Mutations in a minibinder against a bacterial acetyltransferase

The target was a bacterial acetyltransferase, or possibly one domain of it: MLLHDKQTDSLVEILDLQSLFNPVQNTVKGSSQAGQEEQSPKEFAKDSLNFPSGENLPRCWIDANYRKAH

The starting minibinder was: MSEREIEMAVRAILLLEKIEDEAADSLSPEDQEKVASLIIEVLESLRKGVNPREVTRKVLEAIKRIVPEELRSPKIKEHFEAVERLLQ

This is the structural model for those sequences.
Amino acid sequence: MLLHDKQTDSLVEILDLQSLFNPVQNTVKGSSQAGQEEQSPKEFAKDSLNFPSGENLPRCWIDANYRKAH
Amino acid sequence: MSEREIEMAVRAILLLEKIEDEAADSLSPEDQEKVASLIIEVLESLRKGVNPREVTRKVLEAIKRIVPEELRSPKIKEHFEAVERLLQ
């Protein structure tokens, strides 16, 4: 799955979908394509990621209080 | 779980959260919580890799009962239809 890193304006291949979908985790392992080369895997802050379309990540992936925040 | 099923469930969650936001002012706090809990069911099926298509179908029908036709703006109708297309 490819997401967009807003800080570097580059694509990130997500390497751990379980961490992505888990709202308790604030980071996710991915591989950035900053510039012309893939980088070594690292942890990306979910707050810095959106979809390549520009859409925000679902709140239920990033907010552990999603159900309580009504 | 196939990549196609993952993409379907991800797009369904996005669309269902849009419906949640667009319907919020028309729903009681109790019904708002029910919608959020139903969206979490789709999320959990995605995380567990267990029948996300069937869970999404069941959740869609439950949310449609909470947001009946008289509460559906043109945007809400469009988003319901988009989820239905994902499930075909």

All structures and binding effects described here were computed predictions, and none was measured.

The binder was first changed by E17L/D21E/Q32W/E33D, and what followed for predicted binding was a large impairment. Glu17, on the binder's first helix, had hydrogen-bonded to the backbone of target Arg59 and Cys60 and formed a salt bridge with Arg59. Leucine lay against target Pro58 and Tyr66 but could make none of those polar bonds. Binder position 21 also lost its salt bridge to Arg59, while on the second helix Trp32 met target His70 and Asp33 found no lasting partner. The losses around Arg59 seemed the likeliest cause. The starting sequence remained the working design.

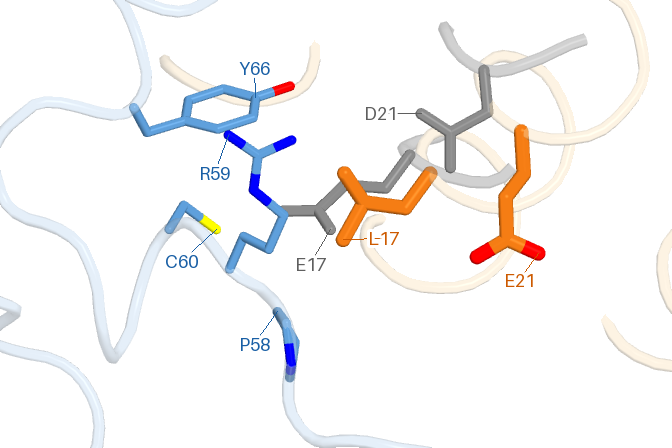
E17L and D21E, with old side chains in gray and new ones in orange, beside target Pro58, Arg59, Cys60 and Tyr66 in blue. These views use one predicted model apiece and draw its polar contacts as dashes; a bond that most other predictions lack is treated as absent in the text.

With L14F, the modelled hold on the target was essentially unchanged. On the first helix, Leu14 had rested against target Phe51 and Pro58. Phenylalanine kept Phe51 and exchanged Pro58 for Glu55, apparently an even trade, and the mutation was not retained.

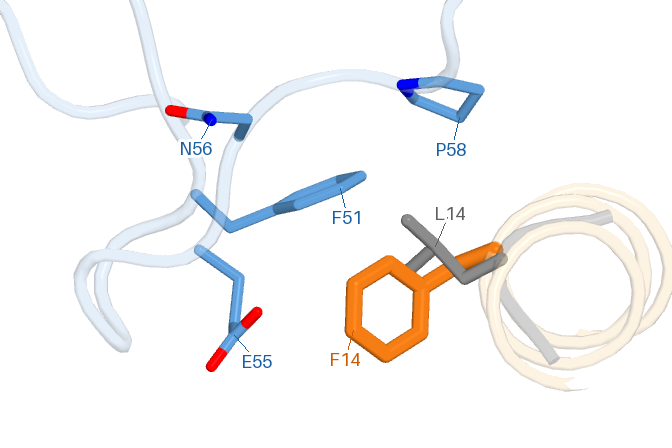
L14F beside target Phe51, Glu55, Asn56 and Pro58.

Predicted binding after S37D moved upward. Ser37, on the binder's second helix, had hydrogen-bonded to target Arg67, and aspartate turned that contact into a salt bridge. Pairing a negative charge with the arginine probably explained the gain, although contacts also shifted elsewhere, with binder Ile13 and Ile39 reaching target Cys60. This mutant became the working design.

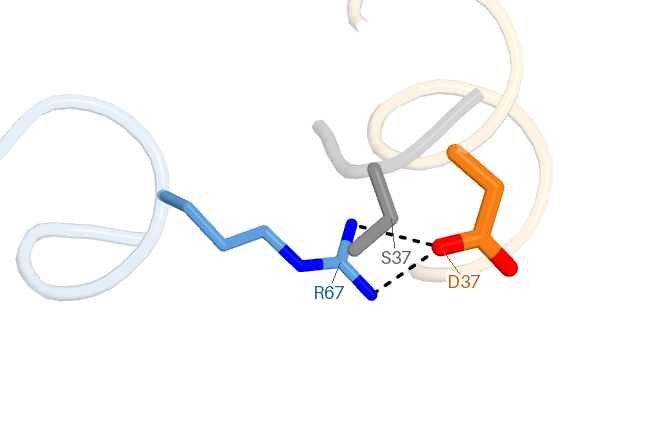
S37D beside target Arg67.

The next mutant carried I13V/E33R/A36V/L46R, and the computed result was severely impaired binding. The shorter Val13 no longer reached target Cys60, and Arg46 put a charge against target Phe21 while giving up leucine's contact with Trp61. Val36 gained target His70, but both of the binder's salt bridges to Arg67, from Glu33 and Asp37, disappeared. Poorer hydrophobic fit and lost charge pairing could both have contributed.

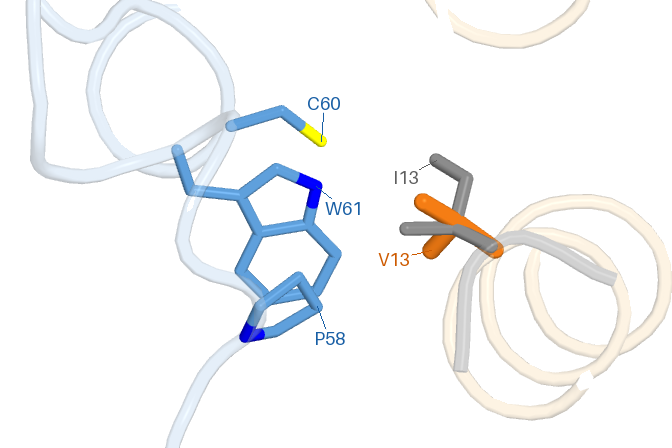
I13V beside target Pro58, Cys60 and Trp61.

With E17H/E33D/L43Q/L46M, the binder's predicted hold loosened greatly. His17 sat against target Pro58, Cys60 and Tyr66 without the backbone hydrogen bonds that glutamate had made, and Asp33 left target Arg67 for His70. Farther along the second helix, Gln43 added a hydrogen bond to target Trp61 and Met46 preserved leucine's aromatic contacts. The contacts therefore pointed mainly to binder positions 17 and 33, without separating them.

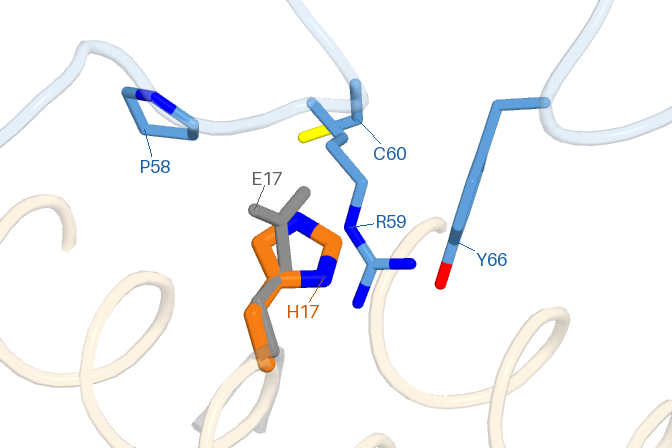
E17H beside target Pro58, Arg59, Cys60 and Tyr66.

After V10T, modelled binding moved neither up nor down to any real extent. Threonine is branched like valine and similar in size, and it occupied the same first-helix site against target Phe51 and Trp61. The site appeared to tolerate a hydroxyl when the shape was preserved. The working design stayed as it was.

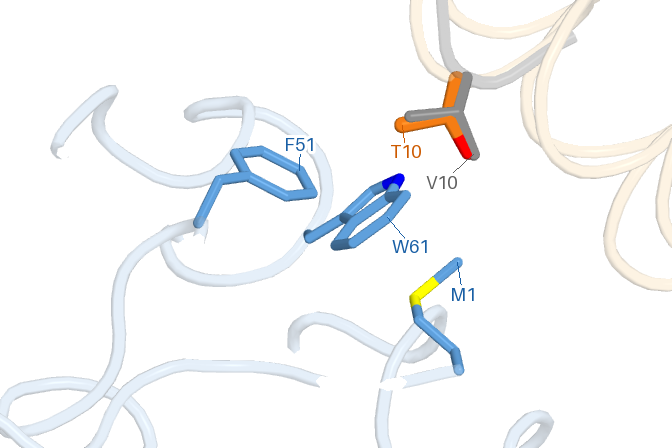
V10T beside target Met1, Phe51 and Trp61.

Changing the binder by E17G/D21T/E33D/A36S brought a large impairment in predicted binding. The mutant could not be placed reliably on the target, so its contacts were unknown. Binder Glu17 and Asp21 had both engaged target Arg59, Glu33 had paired with Arg67, and Ala36 had only grazed that residue. Removing acids that faced Arg59 was a plausible cause, and glycine may also have destabilized the first helix.

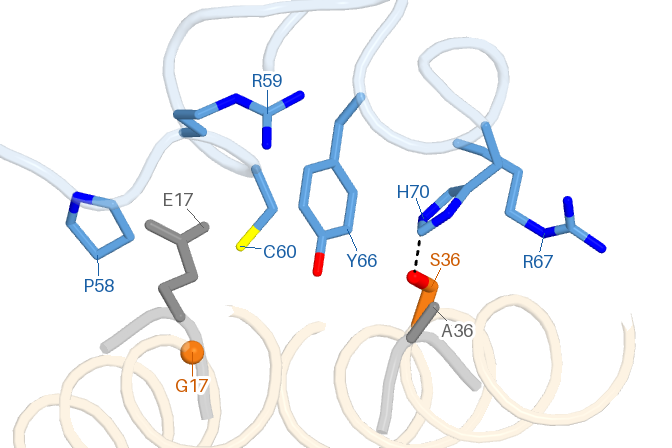
E17G and A36S with target Pro58, Arg59, Cys60, Tyr66, Arg67 and His70.

With E17I/E33Q/L43F/K75D, the expected hold was far looser, and again no dependable bound arrangement emerged. Isoleucine could not supply the hydrogen bonds of binder Glu17, glutamine removed a charge that had paired with target Arg67, and phenylalanine added bulk where Leu43 had met target Cys60. Lys75, on the binder's fourth helix, had only brushed target Glu55. No single mutation could be blamed.

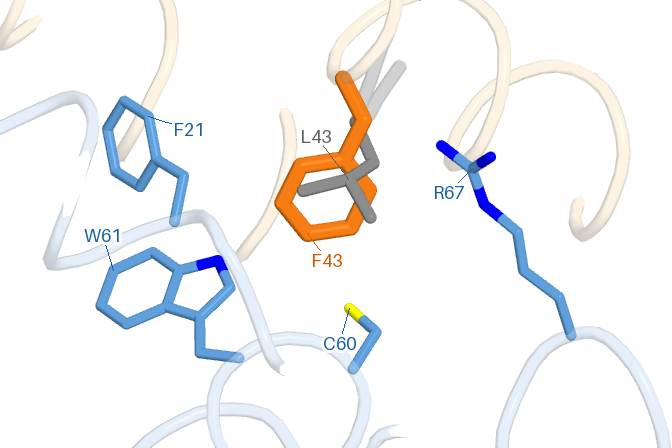
L43F with target Phe21, Cys60, Trp61 and Arg67.

Computed binding after I13W/E20M/L43E/R47L fell far below that of the working design. The binder's position was too uncertain to assign new contacts. Ile13 and Leu43, which had both lain against target Cys60, were replaced by a bulky ring and a charge, either of which might have fitted poorly. Also gone were the side chains of binder Glu20, which had bonded to target Arg59 and Tyr66, and Arg47, which had rested on target Phe21 and Asn22.

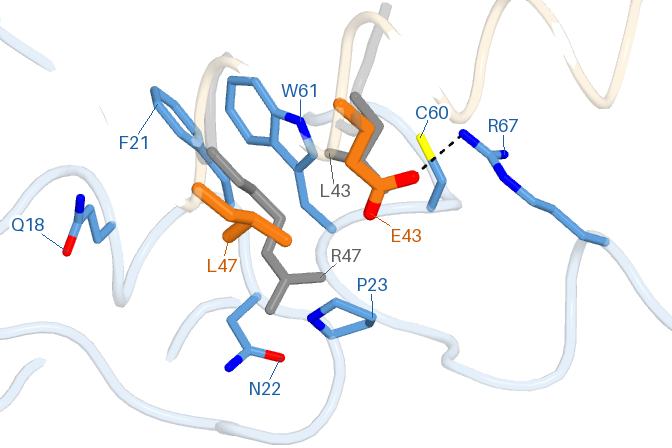
R47L and L43E with target residues including Gln18, Phe21, Asn22, Cys60 and Trp61.

The binder was then changed by V10L/L14T/E20V/A36L, and a major impairment was predicted. No trustworthy complex was obtained to explain it. In the working design, Val10 and Leu14 had shared target Phe51, so enlarging one and shrinking the other may have spoiled that fit. Val20 could not reproduce glutamate's polar bonds, and Leu36 needed more room than alanine near target Arg67.

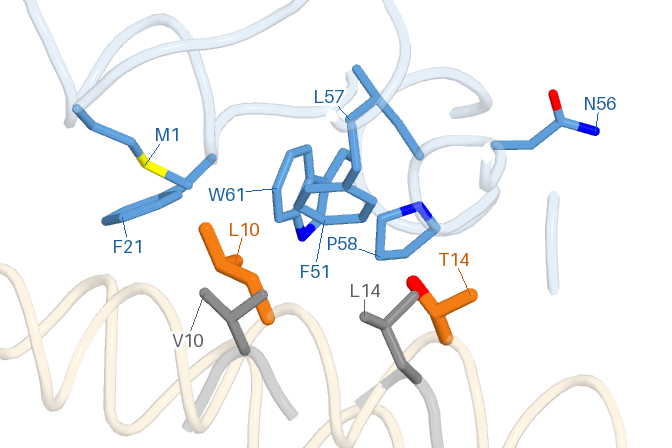
V10L and L14T with target residues including Phe21, Phe51, Pro58 and Trp61.

With I6R/L14F/E20R/A36S, the modelled hold loosened sharply. Arg20 kept a hydrogen bond to target Tyr66, but set a positive charge close to target Arg59 where there had been a salt bridge. Phe14 touched only target Glu55, losing leucine's contacts with Phe51 and Pro58, while Arg6 and Ser36 settled against target Leu17 and Tyr66, respectively. Close-range repulsion and reduced hydrophobic contact were both reasonable suspects.

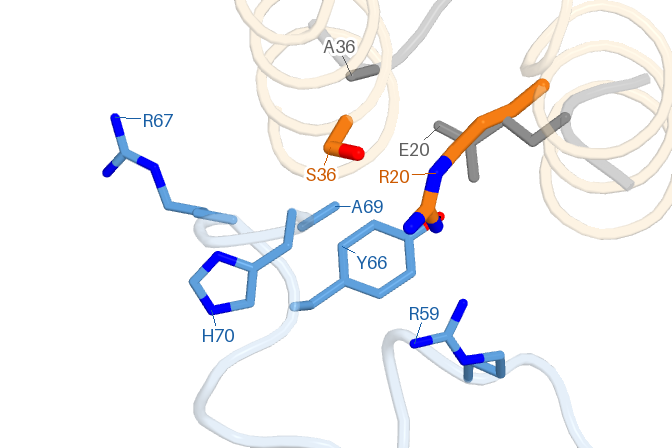
E20R and A36S beside target Arg59, Tyr66, Arg67, Ala69 and His70.

After L14F/E17S/D21S/E33Q, predicted binding moved steeply downward. Ser17 scarcely reached target Pro58, Ser21 had no consistent partner, and the binder's unchanged Glu20 lost its salt bridge to target Arg59. Gln33 hydrogen-bonded to the backbone of target Arg67 in place of a salt bridge. Phe14 made the same contacts as when it had been neutral alone, which suggested that the lost acids mattered more.

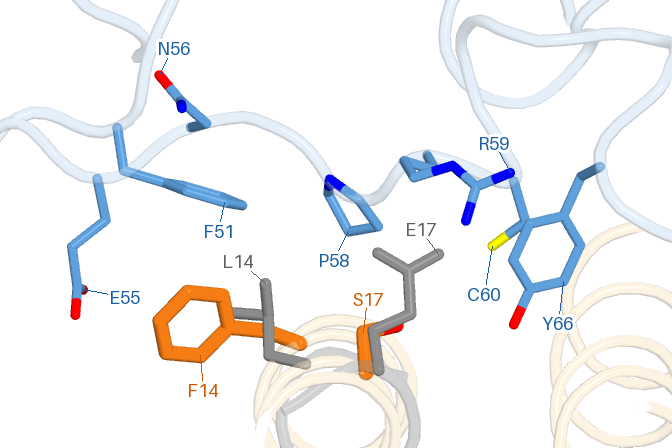
L14F and E17S beside target residues including Phe51, Glu55, Pro58, Arg59 and Cys60.

The binder was next changed by V10T/E20K/E33M/L43N, and what followed for predicted binding was enhancement. Asn43 kept leucine's contact with target Cys60 and added hydrogen bonds to Trp61 and the backbone of Phe21, as suits an amide that can both donate and accept. Thr10 stayed on target Phe51 and Trp61. Lys20 and Met33 gave up the salt bridges to target Arg59 and Arg67 and made only glancing contacts, though Lys20 showed none of the close approach to Arg59 seen with arginine. Elsewhere, binder Glu17 gained a hydrogen bond to target Tyr66, and Lys18 regained a salt bridge with target Glu55.

Asn43 offered an attractive explanation, especially as V10T had been neutral alone, but its effect was not isolated. All four mutations were carried into the working design.

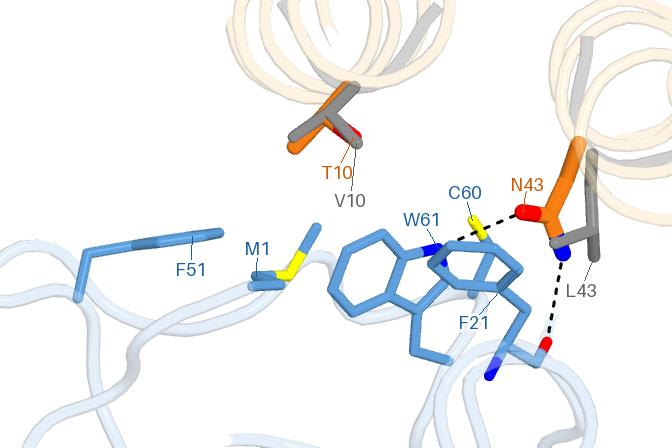
L43N and V10T beside target Met1, Phe21, Phe51, Cys60 and Trp61.

With L46F, the computed hold loosened greatly. Leu46, on the second helix, had leaned on target Phe21. Phenylalanine kept that contact, reached target Trp61 and made a backbone hydrogen bond to Gln18, so the local contacts did not explain the decline. The larger ring may have shifted the binder, since the distant bonds from Glu17 to target Tyr66 and from Lys18 to target Glu55 were lost.

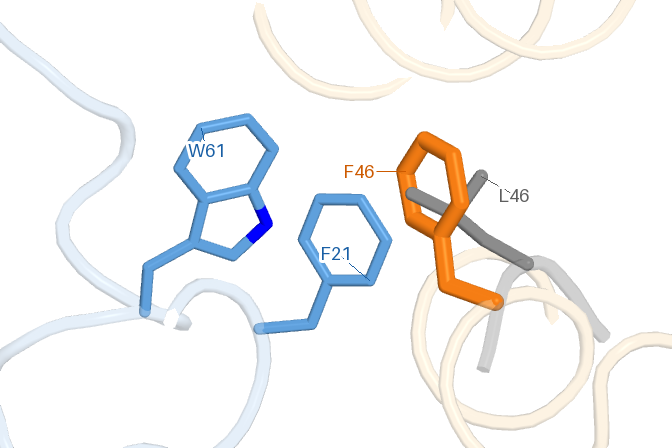
L46F beside target Phe21 and Trp61.

Modelled binding after L46Y moved downward, though less than with phenylalanine. Tyr46 lost leucine's contact with target Phe21 and found no stable replacement, while binder Met1 and Ile6 picked up contacts at the start of the first helix. An aromatic ring again seemed to suit this site less well than leucine, which was retained.

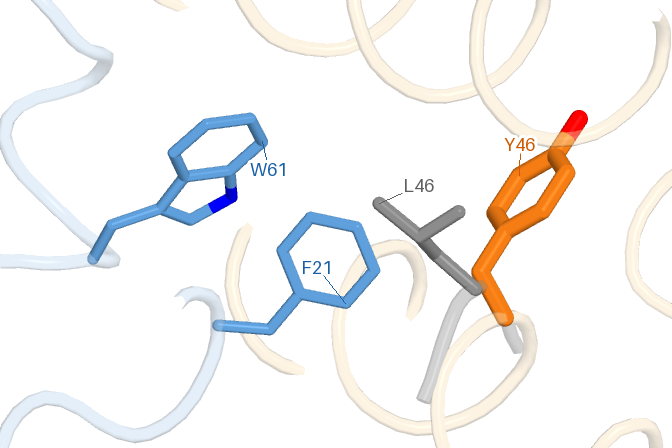
L46Y with target Phe21 and Trp61.

Changing the binder by T10V/E17Q/M33E/N43M led to a large predicted impairment. The reversions at positions 10 and 33 left their contacts much the same. Gln17, despite having nearly the shape of glutamate, kept only target Pro58 and lost the hydrogen bonds to Arg59, Cys60 and Tyr66. Met43 nestled against target Phe21, Cys60 and Trp61 but lacked asparagine's hydrogen bonds. The polar losses at these two sites probably drove the decline, in unknown proportion, and the mutant was set aside.

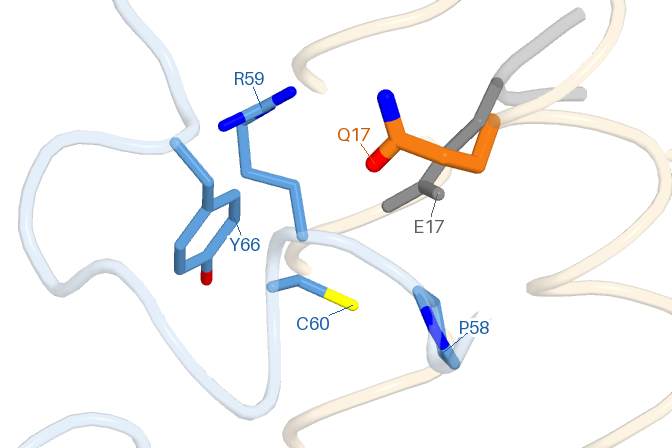
E17Q beside target Pro58, Arg59, Cys60 and Tyr66.

The best design overall carried V10T/E20K/E33M/S37D/L43N. It had a confidently modelled interface and was predicted to bind far better than the start. Its sequence was: MSEREIEMATRAILLLEKIKDEAADSLSPEDQMKVADLIIEVNESLRKGVNPREVTRKVLEAIKRIVPEELRSPKIKEHFEAVERLLQ

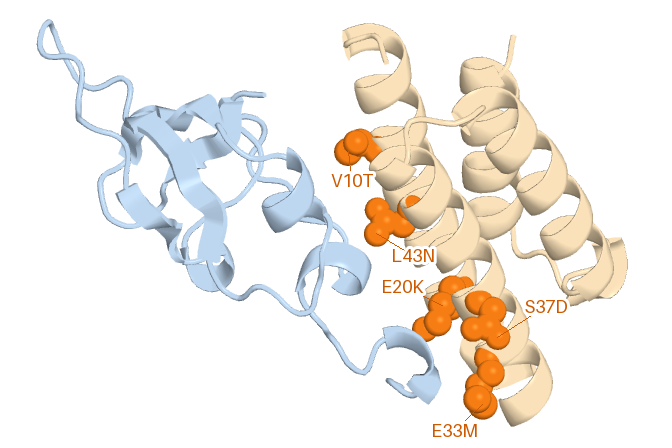
The whole final complex, with the target in pale blue, the binder in pale orange and the side chains that differ from the start as orange spheres.

The predictions favored a binder with well-placed polar bonds among moderately sized hydrophobic side chains. On the first helix, that meant glutamate at 17, bonding to the backbone of target Arg59 and Cys60 and to Tyr66. Every mutant that replaced it fared far worse, although each carried other mutations too. Around it, valine or threonine at 10 covered target Phe51 and Trp61, Ile13 and Leu14 met Pro58, and Lys18 paired with Glu55. Phenylalanine at 14 was tolerated alone but added nothing.

On the second helix, the predictions favored aspartate at 37 opposite target Arg67, the only gain traced to a single mutation, and leucine at 46 against Phe21. Asparagine at 43 was favored as part of a group. Binder Ala36, Ile39 and Ile40 lined target Tyr66, and Arg47 lay across target Phe21 and Asn22. The acids at binder positions 20 and 33 were dispensable in the best combination, so not every salt bridge needed preserving. The clearest things to avoid were phenylalanine or tyrosine at 46 and the loss of Glu17, with weaker evidence against a positive charge close to target Arg59.